The target is TnpV, a protein from Bacillota: MSNEKEQSIFEKMGGKYINVGDYYVPDFGQFDDDEDETDNRPLGKYGMMRETYLKEYHKPLYNHLLLNGELHFHLRDVNEETQNLLDRLLPQYKARQGVTEDQKATNQLEWVGRVNNIVAQIEEIIFSDIVYV

The starting design is a 70-residue minibinder: GLSPRAERKRRERQIKFFRGFIRITEKDIREFERAERSAGGRDLEEVRFWKEQAQKNKALFERKLAEALQ

Backbone model:
Amino acid sequence: MSNEKEQSIFEKMGGKYINVGDYYVPDFGQFDDDEDETDNRPLGKYGMMRETYLKEYHKPLYNHLLLNGELHFHLRDVNEETQNLLDRLLPQYKARQGVTEDQKATNQLEWVGRVNNIVAQIEEIIFSDIVYV
Amino acid sequence: GLSPRAERKRRERQIKFFRGFIRITEKDIREFERAERSAGGRDLEEVRFWKEQAQKNKALFERKLAEALQ
């Protein structure tokens, strides 16, 4: 059953606050992120997956990182670590499985499928060792 | 871990963050104090609740700032 009600002054003022552990603090998303002077690395797919994981499964760590101004720096660290692992492992897995650039030219669809399979294999390591820890 | 340079940059970032939150919290406390003088009944209780939360936040971030400045 939906409930339409007048919003109190308190609800309007409190609407800019979020619960973080034992505290109600202003929403950190209200800060424009001016990290061009401190950290310009991308958040990336794996940084966003890390944030979702912390919010859902490691709330105390998530809250700690938020209250100390460290969340986005952490997420960028995770994304960078993941990219470094991919850069290192992808050529090794291609070589072991005989996936070559010639195959891209002669049978692009099969090549894409084989590369995607390799990325999925590496992602299992990424998830277990970096993102979902 | 961290190198001395990286540790200094981390600390500078945290100091900027804590100072920013203290400024916001002080502004909010002033706004809640103004609302407190004009509110009545249930609105007064709700404004006092949020003023107390803002005061608690200020104390928190002042402690964190002091630790970061050591």

The binder lays two helices across a mixed surface. The target offers nonpolar side chains at F10 and M13, strands carrying Y17 and Y23 to P26, the rings of F28 and F31, and a more polar patch around N68 and E70. All structures here are computer models, and every effect on binding is predicted from them, not measured. Each variant is compared with the best design so far, called the template.

## F18A and F21I

What happens when F18A and F21I take two rings off the binder's first helix? The pair is predicted to be harmless, and the template stays.

A18 gives up the contact with target N68, while I21 keeps target F28 and F31 but loses P26. Binder R10 and Q14 let go of target E70, as binder E46 and W50 gain contacts at target F10 and M13. Neither ring seems essential, though those gains may mask a cost.

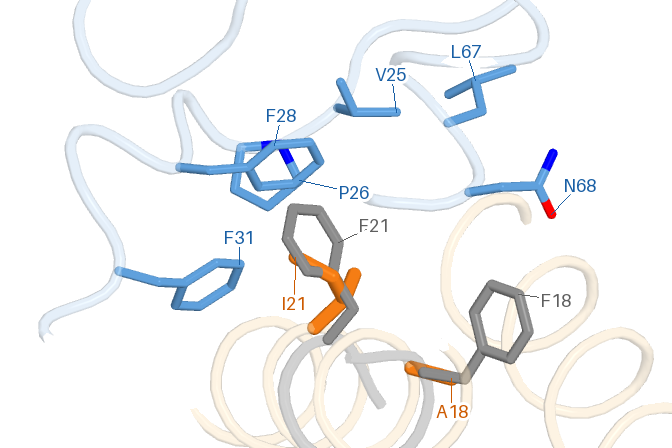
F21I and F18A are shown near target P26, F28, F31 and N68, with old side chains in gray, new ones in orange and target residues in blue. Only one of the repeated predictions is pictured each time, with dashes for its possible hydrogen bonds; some don't hold up in repeat predictions, and the text doesn't count them.

## R13Y

How does R13Y, a ring in place of a charge on the first helix, fare? It ranks about level with the template and is not kept.

The arginine forms a salt bridge with target E70 and rests against F73. Tyrosine loses the bridge but lies among target T38, H72 and F73, so the added packing may make up for the lost charge pair.

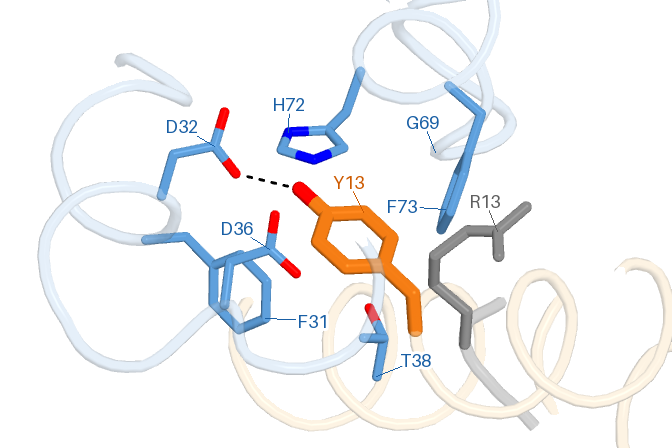
R13Y is shown with target T38, H72 and F73.

## R10Q

What does R10Q do near the start of the first helix? It brings a predicted gain, and this variant becomes the template.

A salt bridge to target E70 gives way to a glancing contact from the neutral glutamine. The contacts do not explain the gain, but they show that a modelled salt bridge need not be worth keeping.

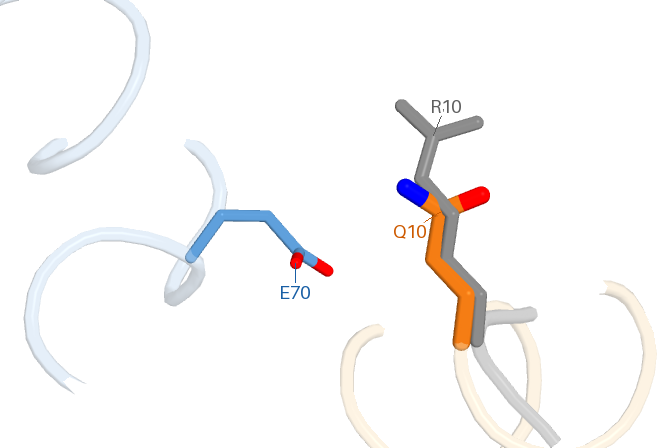
R10Q is shown beside target E70.

## D28V

What if D28V puts a nonpolar side chain farther along that helix? The edit is predicted to be harmful and is set aside.

Aspartate accepts a hydrogen bond from target Y17. Valine cannot, and it touches target I9 instead. Losing that bond may be the cost in this template, even though binder F61 gains target F28 and binder R63 bonds to target Y23.

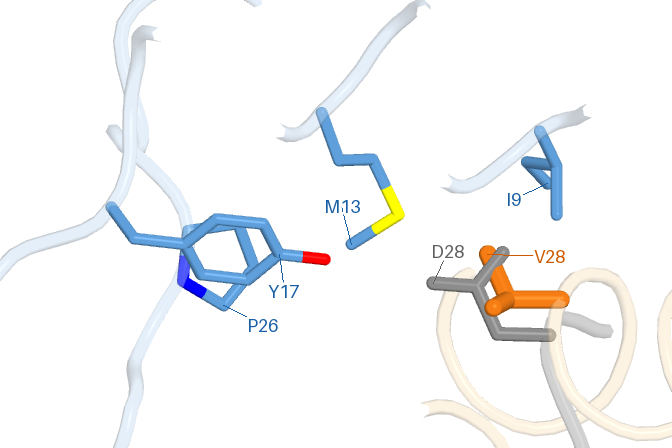
D28V is shown among target I9, M13, Y17 and P26.

## N57D

How much does N57D, in the second helix, change? The predicted loss is large, so the template stands.

Asparagine hydrogen-bonds to the backbone of target Y24 and sits against V25. With aspartate, the binder can no longer be placed reliably. The side chains are nearly the same shape, which suggests that the trouble is a negative charge pressed against the target strand.

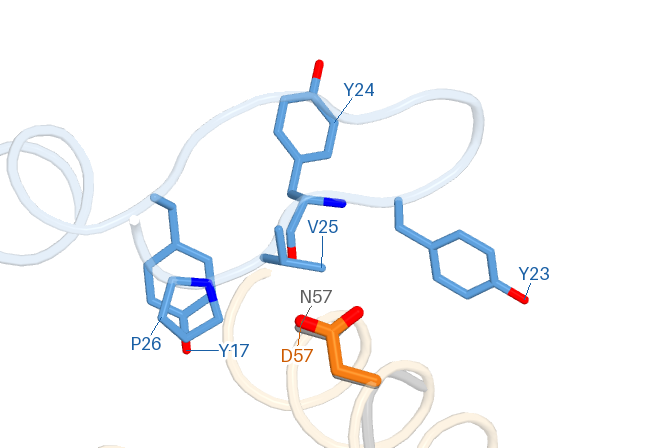
N57D is laid onto the template's pose, beside target Y23, Y24 and V25.

## A54I

What comes of enlarging a second-helix side chain with A54I? The variant ranks lower and is dropped.

Alanine only grazes target Y17, whereas isoleucine presses against it. Binder D28 and F61 also gain contacts, while binder F49 loses target Y24. The extra bulk may shift the helix on the strands, but the contacts offer no clear cause.

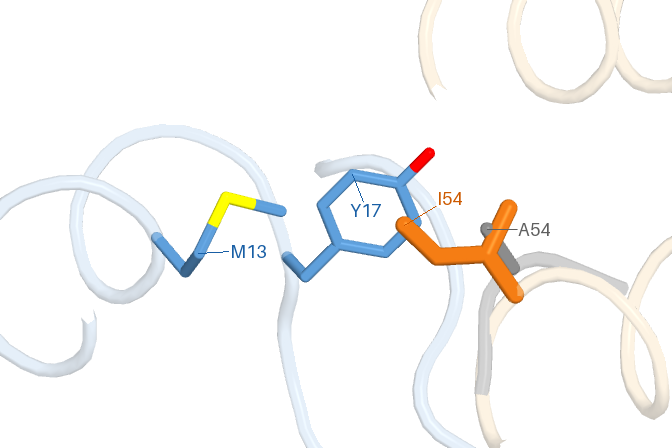
A54I is shown with target M13 and Y17.

## F18Y, F21Y, W50H and L60V

How do F18Y, F21Y, W50H and L60V act together across both helices? They are predicted to be highly damaging, and none is kept.

In the template, F18 meets target N68, F21 covers target V25, P26, F28 and F31, W50 lies among target F10, Y17 and Y24, and L60 touches target Y23. The variant has no dependable placement. Added hydroxyls and smaller side chains plausibly spoil this largely nonpolar fit, though no single edit can be blamed.

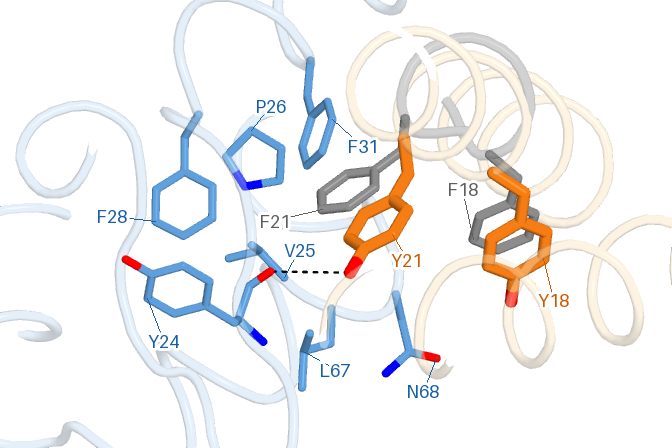
F21Y and F18Y are shown with target V25, P26, F28, F31 and N68.

## Q14E, K16T, F21W and V47E

What follows from Q14E, K16T and F21W in the first helix, with V47E in the second? This variant ranks far lower and is discarded.

Binder Q14 hydrogen-bonds to target E70, but E14 sets a like charge beside it. T16 loses the salt bridge to target E37. W21 retains most of the old ring's partners, and E47 still touches nonpolar target I9, now with a charge. A more negative binder probably suits this acidic surface poorly, although the edits are not separated.

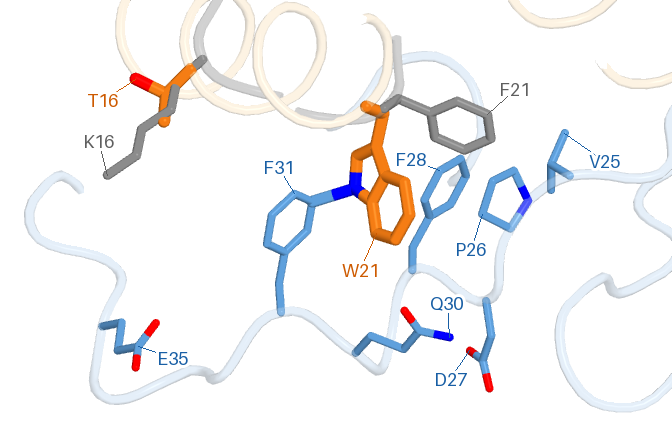
F21W and K16T are shown near target P26, F28, F31 and E35.

## F17S and K64I

What about one edit in each helix, F17S and K64I? The result is a large predicted loss, leaving the template unchanged.

Binder F17 spans target F28, F31, N68 and G69, and binder K64 hydrogen-bonds to that same N68. Serine is too small to cover this surface, and isoleucine's side chain cannot make the bond. Either or both could explain why the variant's position on the target becomes uncertain.

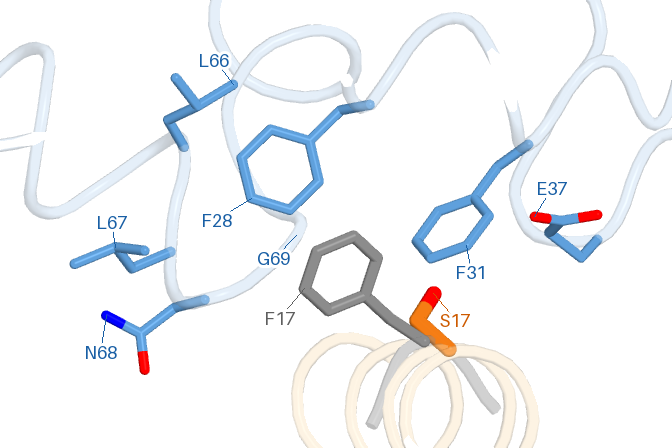
F17S is laid onto the template's pose, near target F28, F31, N68 and G69.

## G20R and N57T

Where do G20R in the first helix and N57T in the second leave the design? They are predicted to be helpful, and both enter the template.

Threonine, neutral like asparagine, preserves the backbone bond to target Y24 and the contact with V25. R20 only brushes target G29 and D33. Elsewhere, binder T25, D28 and D43 settle against target P26, Y17 and F10, while binder F17 and F21 leave target F28. The benefit may come from this repacking, and neither edit can claim it alone.

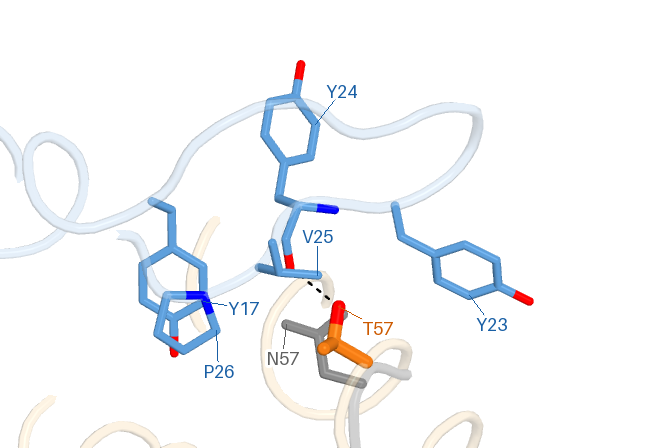
N57T is shown against target Y23, Y24, V25 and P26.

## F17E and R63M

How does the template take F17E in the first helix and R63M in the second? The variant ranks lower and goes no further.

E17 keeps target G69 but loses N68, and its charge comes close to acidic target D36. M63 drops the hydrogen bond to target Y23, and binder K64 loses its bond to target N68. Repulsion and lost bonds may both contribute, despite new backbone bonds from binder Q14 and R20.

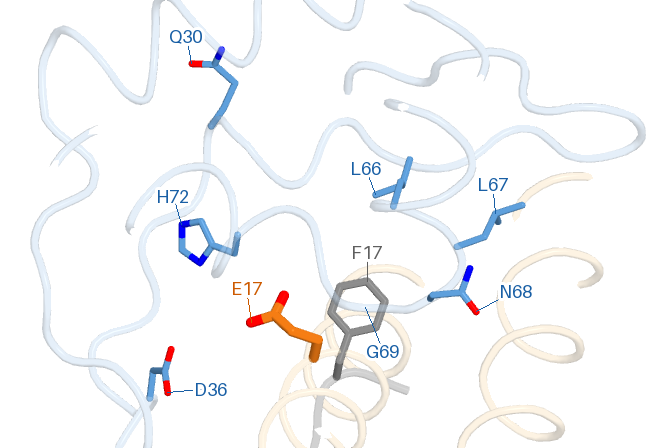
F17E is shown with target D36, N68 and G69.

## F17W, E46A, L60M and K64I

What happens when F17W joins the second-helix edits E46A, L60M and K64I? The set is predicted to be severely damaging and is not adopted.

The template residues touch target N68 and G69 (from F17), F10 (from E46), Y23 (from L60) and N68 (from K64). No trustworthy arrangement emerges for the variant, so its contacts cannot be read. Changing binder F17 and K64 together again accompanies a large loss, hinting that the fit around target N68 matters.

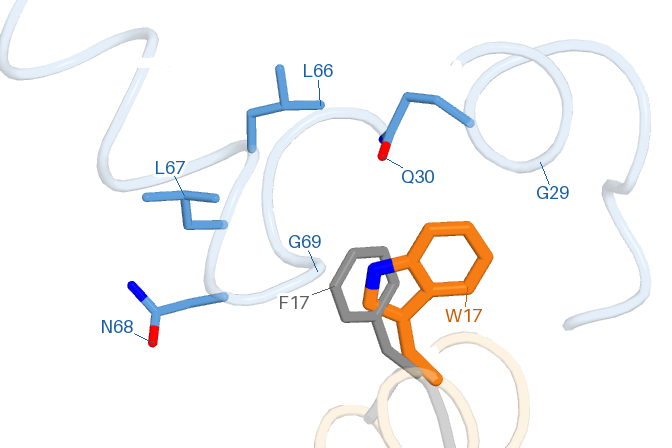
F17W is laid onto the template's pose, beside target L67, N68 and G69.

## R13F, V47R, K56Q and F61Y

What is the effect of R13F along with V47R, K56Q and F61Y in the second helix? It is a predicted loss, and the template holds.

The binder sits differently on the target. F13 meets target E81 in place of E70 and F73, and Y61 leaves target V25 and L67 for target L61 and V133. Q56 loses target D22 and Y23, while R47 trades target F10 for a faint touch on Y24. With the whole binder moved, the individual effects cannot be untangled.

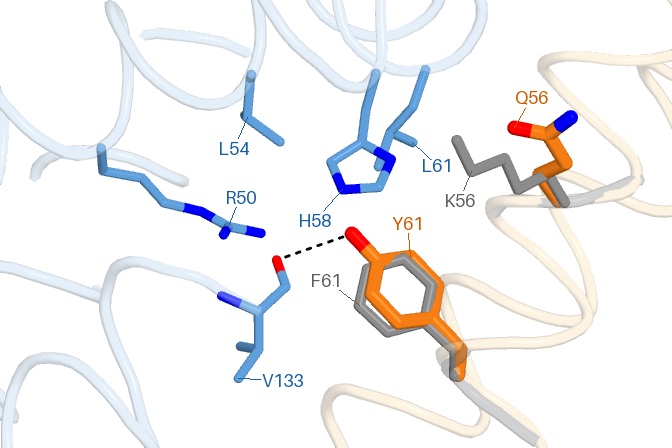
F61Y and K56Q are shown near target H58, L61 and V133, with the old binder laid onto the new pose.

## F18M, F21L, L60Q and R63P

How do F18M and F21L fare with the second-helix edits L60Q and R63P? Together they are predicted to be harmful and are left behind.

M18 loses target N68, while L21 rests on target V25 and P26. Q60 gains a hydrogen bond to target Y23 as P63 loses one. Proline tends to distort helices, which might explain why binder T57 and F61 come away from target V25, but it is not tested alone.

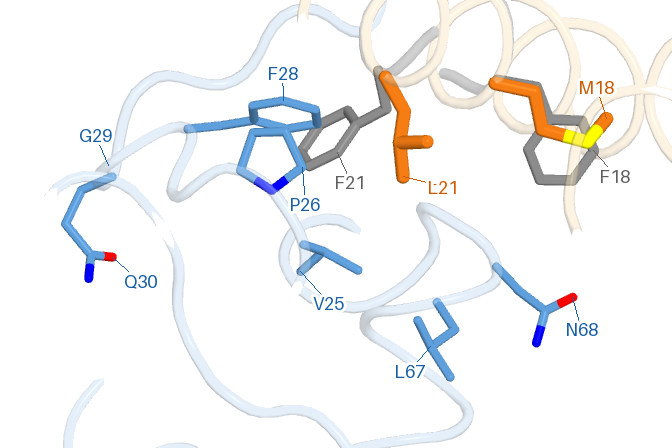
F21L and F18M are shown with target V25, P26 and N68.

## Q53R and F61L

What do Q53R and F61L, both in the second helix, bring? The variant ranks much lower, so neither carries forward.

R53 lies against target Y24 as glutamine does, but L61 fails to hold target V25 and L67. Leucine's shorter reach into that nonpolar patch is a plausible cause, though the added charge could also matter.

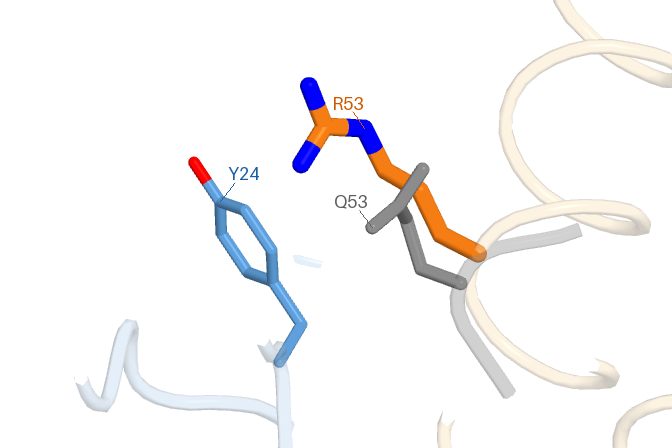
Q53R is shown beside target Y24.

## T25L and T57L

What if T25L and T57L put a leucine on each helix? The pair is predicted to be tolerated, with no clear gain, and the template remains.

L25 keeps target P26 and adds Y17. L57 gives up the backbone bond to target Y24 and nestles against Y23 and V25, while some contacts elsewhere lapse. That bond therefore looks dispensable when nonpolar packing can replace it.

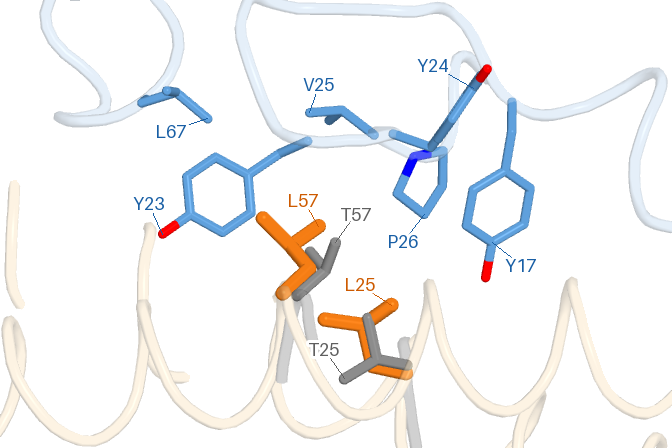
T57L and T25L are shown with target Y17, Y23, V25 and P26.

## F32W

Does F32W, a larger ring late in the first helix, make a difference? It is predicted to be harmless but no better, and is not retained.

Tryptophan keeps target M13 and extends to Y17, and binder D28 forms a salt bridge with target K16. The contacts do not explain why these additions bring no gain.

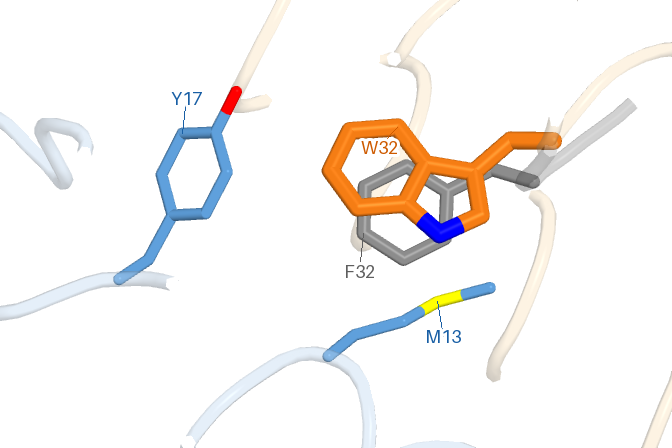
F32W is shown with target M13 and Y17.

## F21M, D28V, T57L and E67R

How do F21M and D28V in the first helix combine with T57L and E67R in the second? They are predicted to be advantageous, and all four join the template.

V28 exchanges target Y17 for nonpolar P26 and F28, and L57 again trades its backbone bond for target Y23. M21 only skims target V25, Q30 and F31, and R67 has no lasting partner. Binder F17 regains target F31, while binder R20 and I24 engage target Q30.

D28V alone ranks lower in an earlier template, where valine meets target I9, so its effect may depend on its neighbours. The gain belongs to the group.

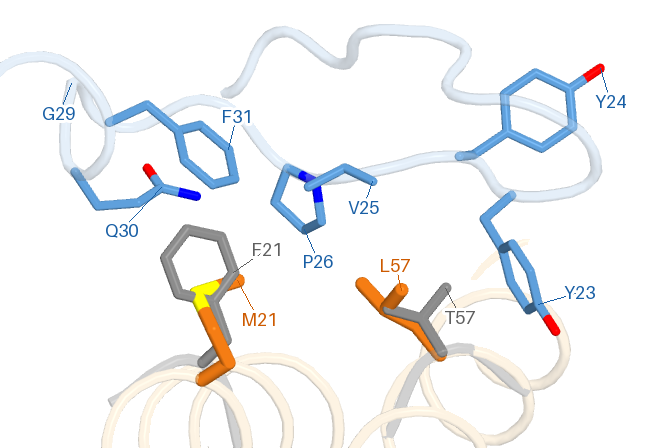
T57L and F21M are shown near target Y23, V25, Q30 and F31.

## The resulting design

This last variant is the best overall and ranks far higher than the start: GLSPRAERKQRERQIKFFRRMIRITEKVIREFERAERSAGGRDLEEVRFWKEQAQKLKALFERKLARALQ

It carries R10Q, G20R, F21M, D28V, N57L (by way of threonine) and E67R, and its interface is predicted with confidence.

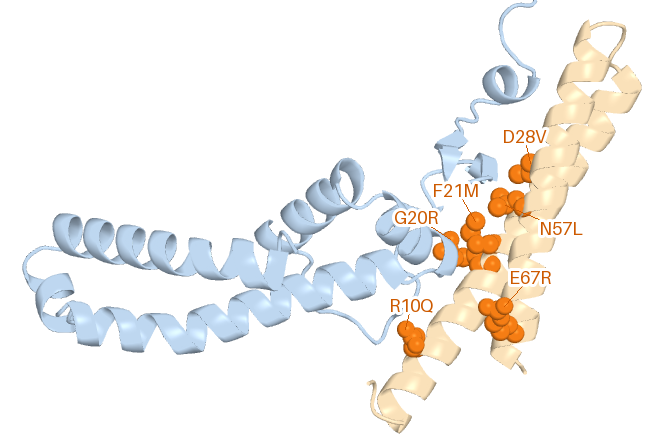
The whole final complex is shown with the target in pale blue, the binder in pale orange and the side chains that differ from the start as orange spheres.

## What TnpV wants from a binder

The predictions favor a broad nonpolar face with polar contacts at its edges. On the second helix, binder W50 lies among target F10, Y17 and Y24, binder L60 covers target Y23 and L67, and binder F61 meets target L67. On the first, binder F17 spans target F31 and L67 to G69, where binder K64 also bonds to target N68. Every variant that alters these binder residues ranks lower, always with several edits at once, so the cautious choice keeps the rings, the leucine and the lysine.

Binder position 57 does best uncharged: asparagine, threonine and leucine all serve, while aspartate alone causes a large predicted loss. Valine suits binder position 28 in the final setting, against target P26 and F28. Binder positions 13, 18, 21, 25 and 32 allow some variation.

Along the acidic edge, the favored design has glutamines at 10 and 14 beside target E70, with binder R13 pairing with target D36 and E70, and binder R20 with target E35. The predictions argue against acids at binder positions 14, 17 and 57, isoleucine's bulk at 54 and, more tentatively, proline within the second helix.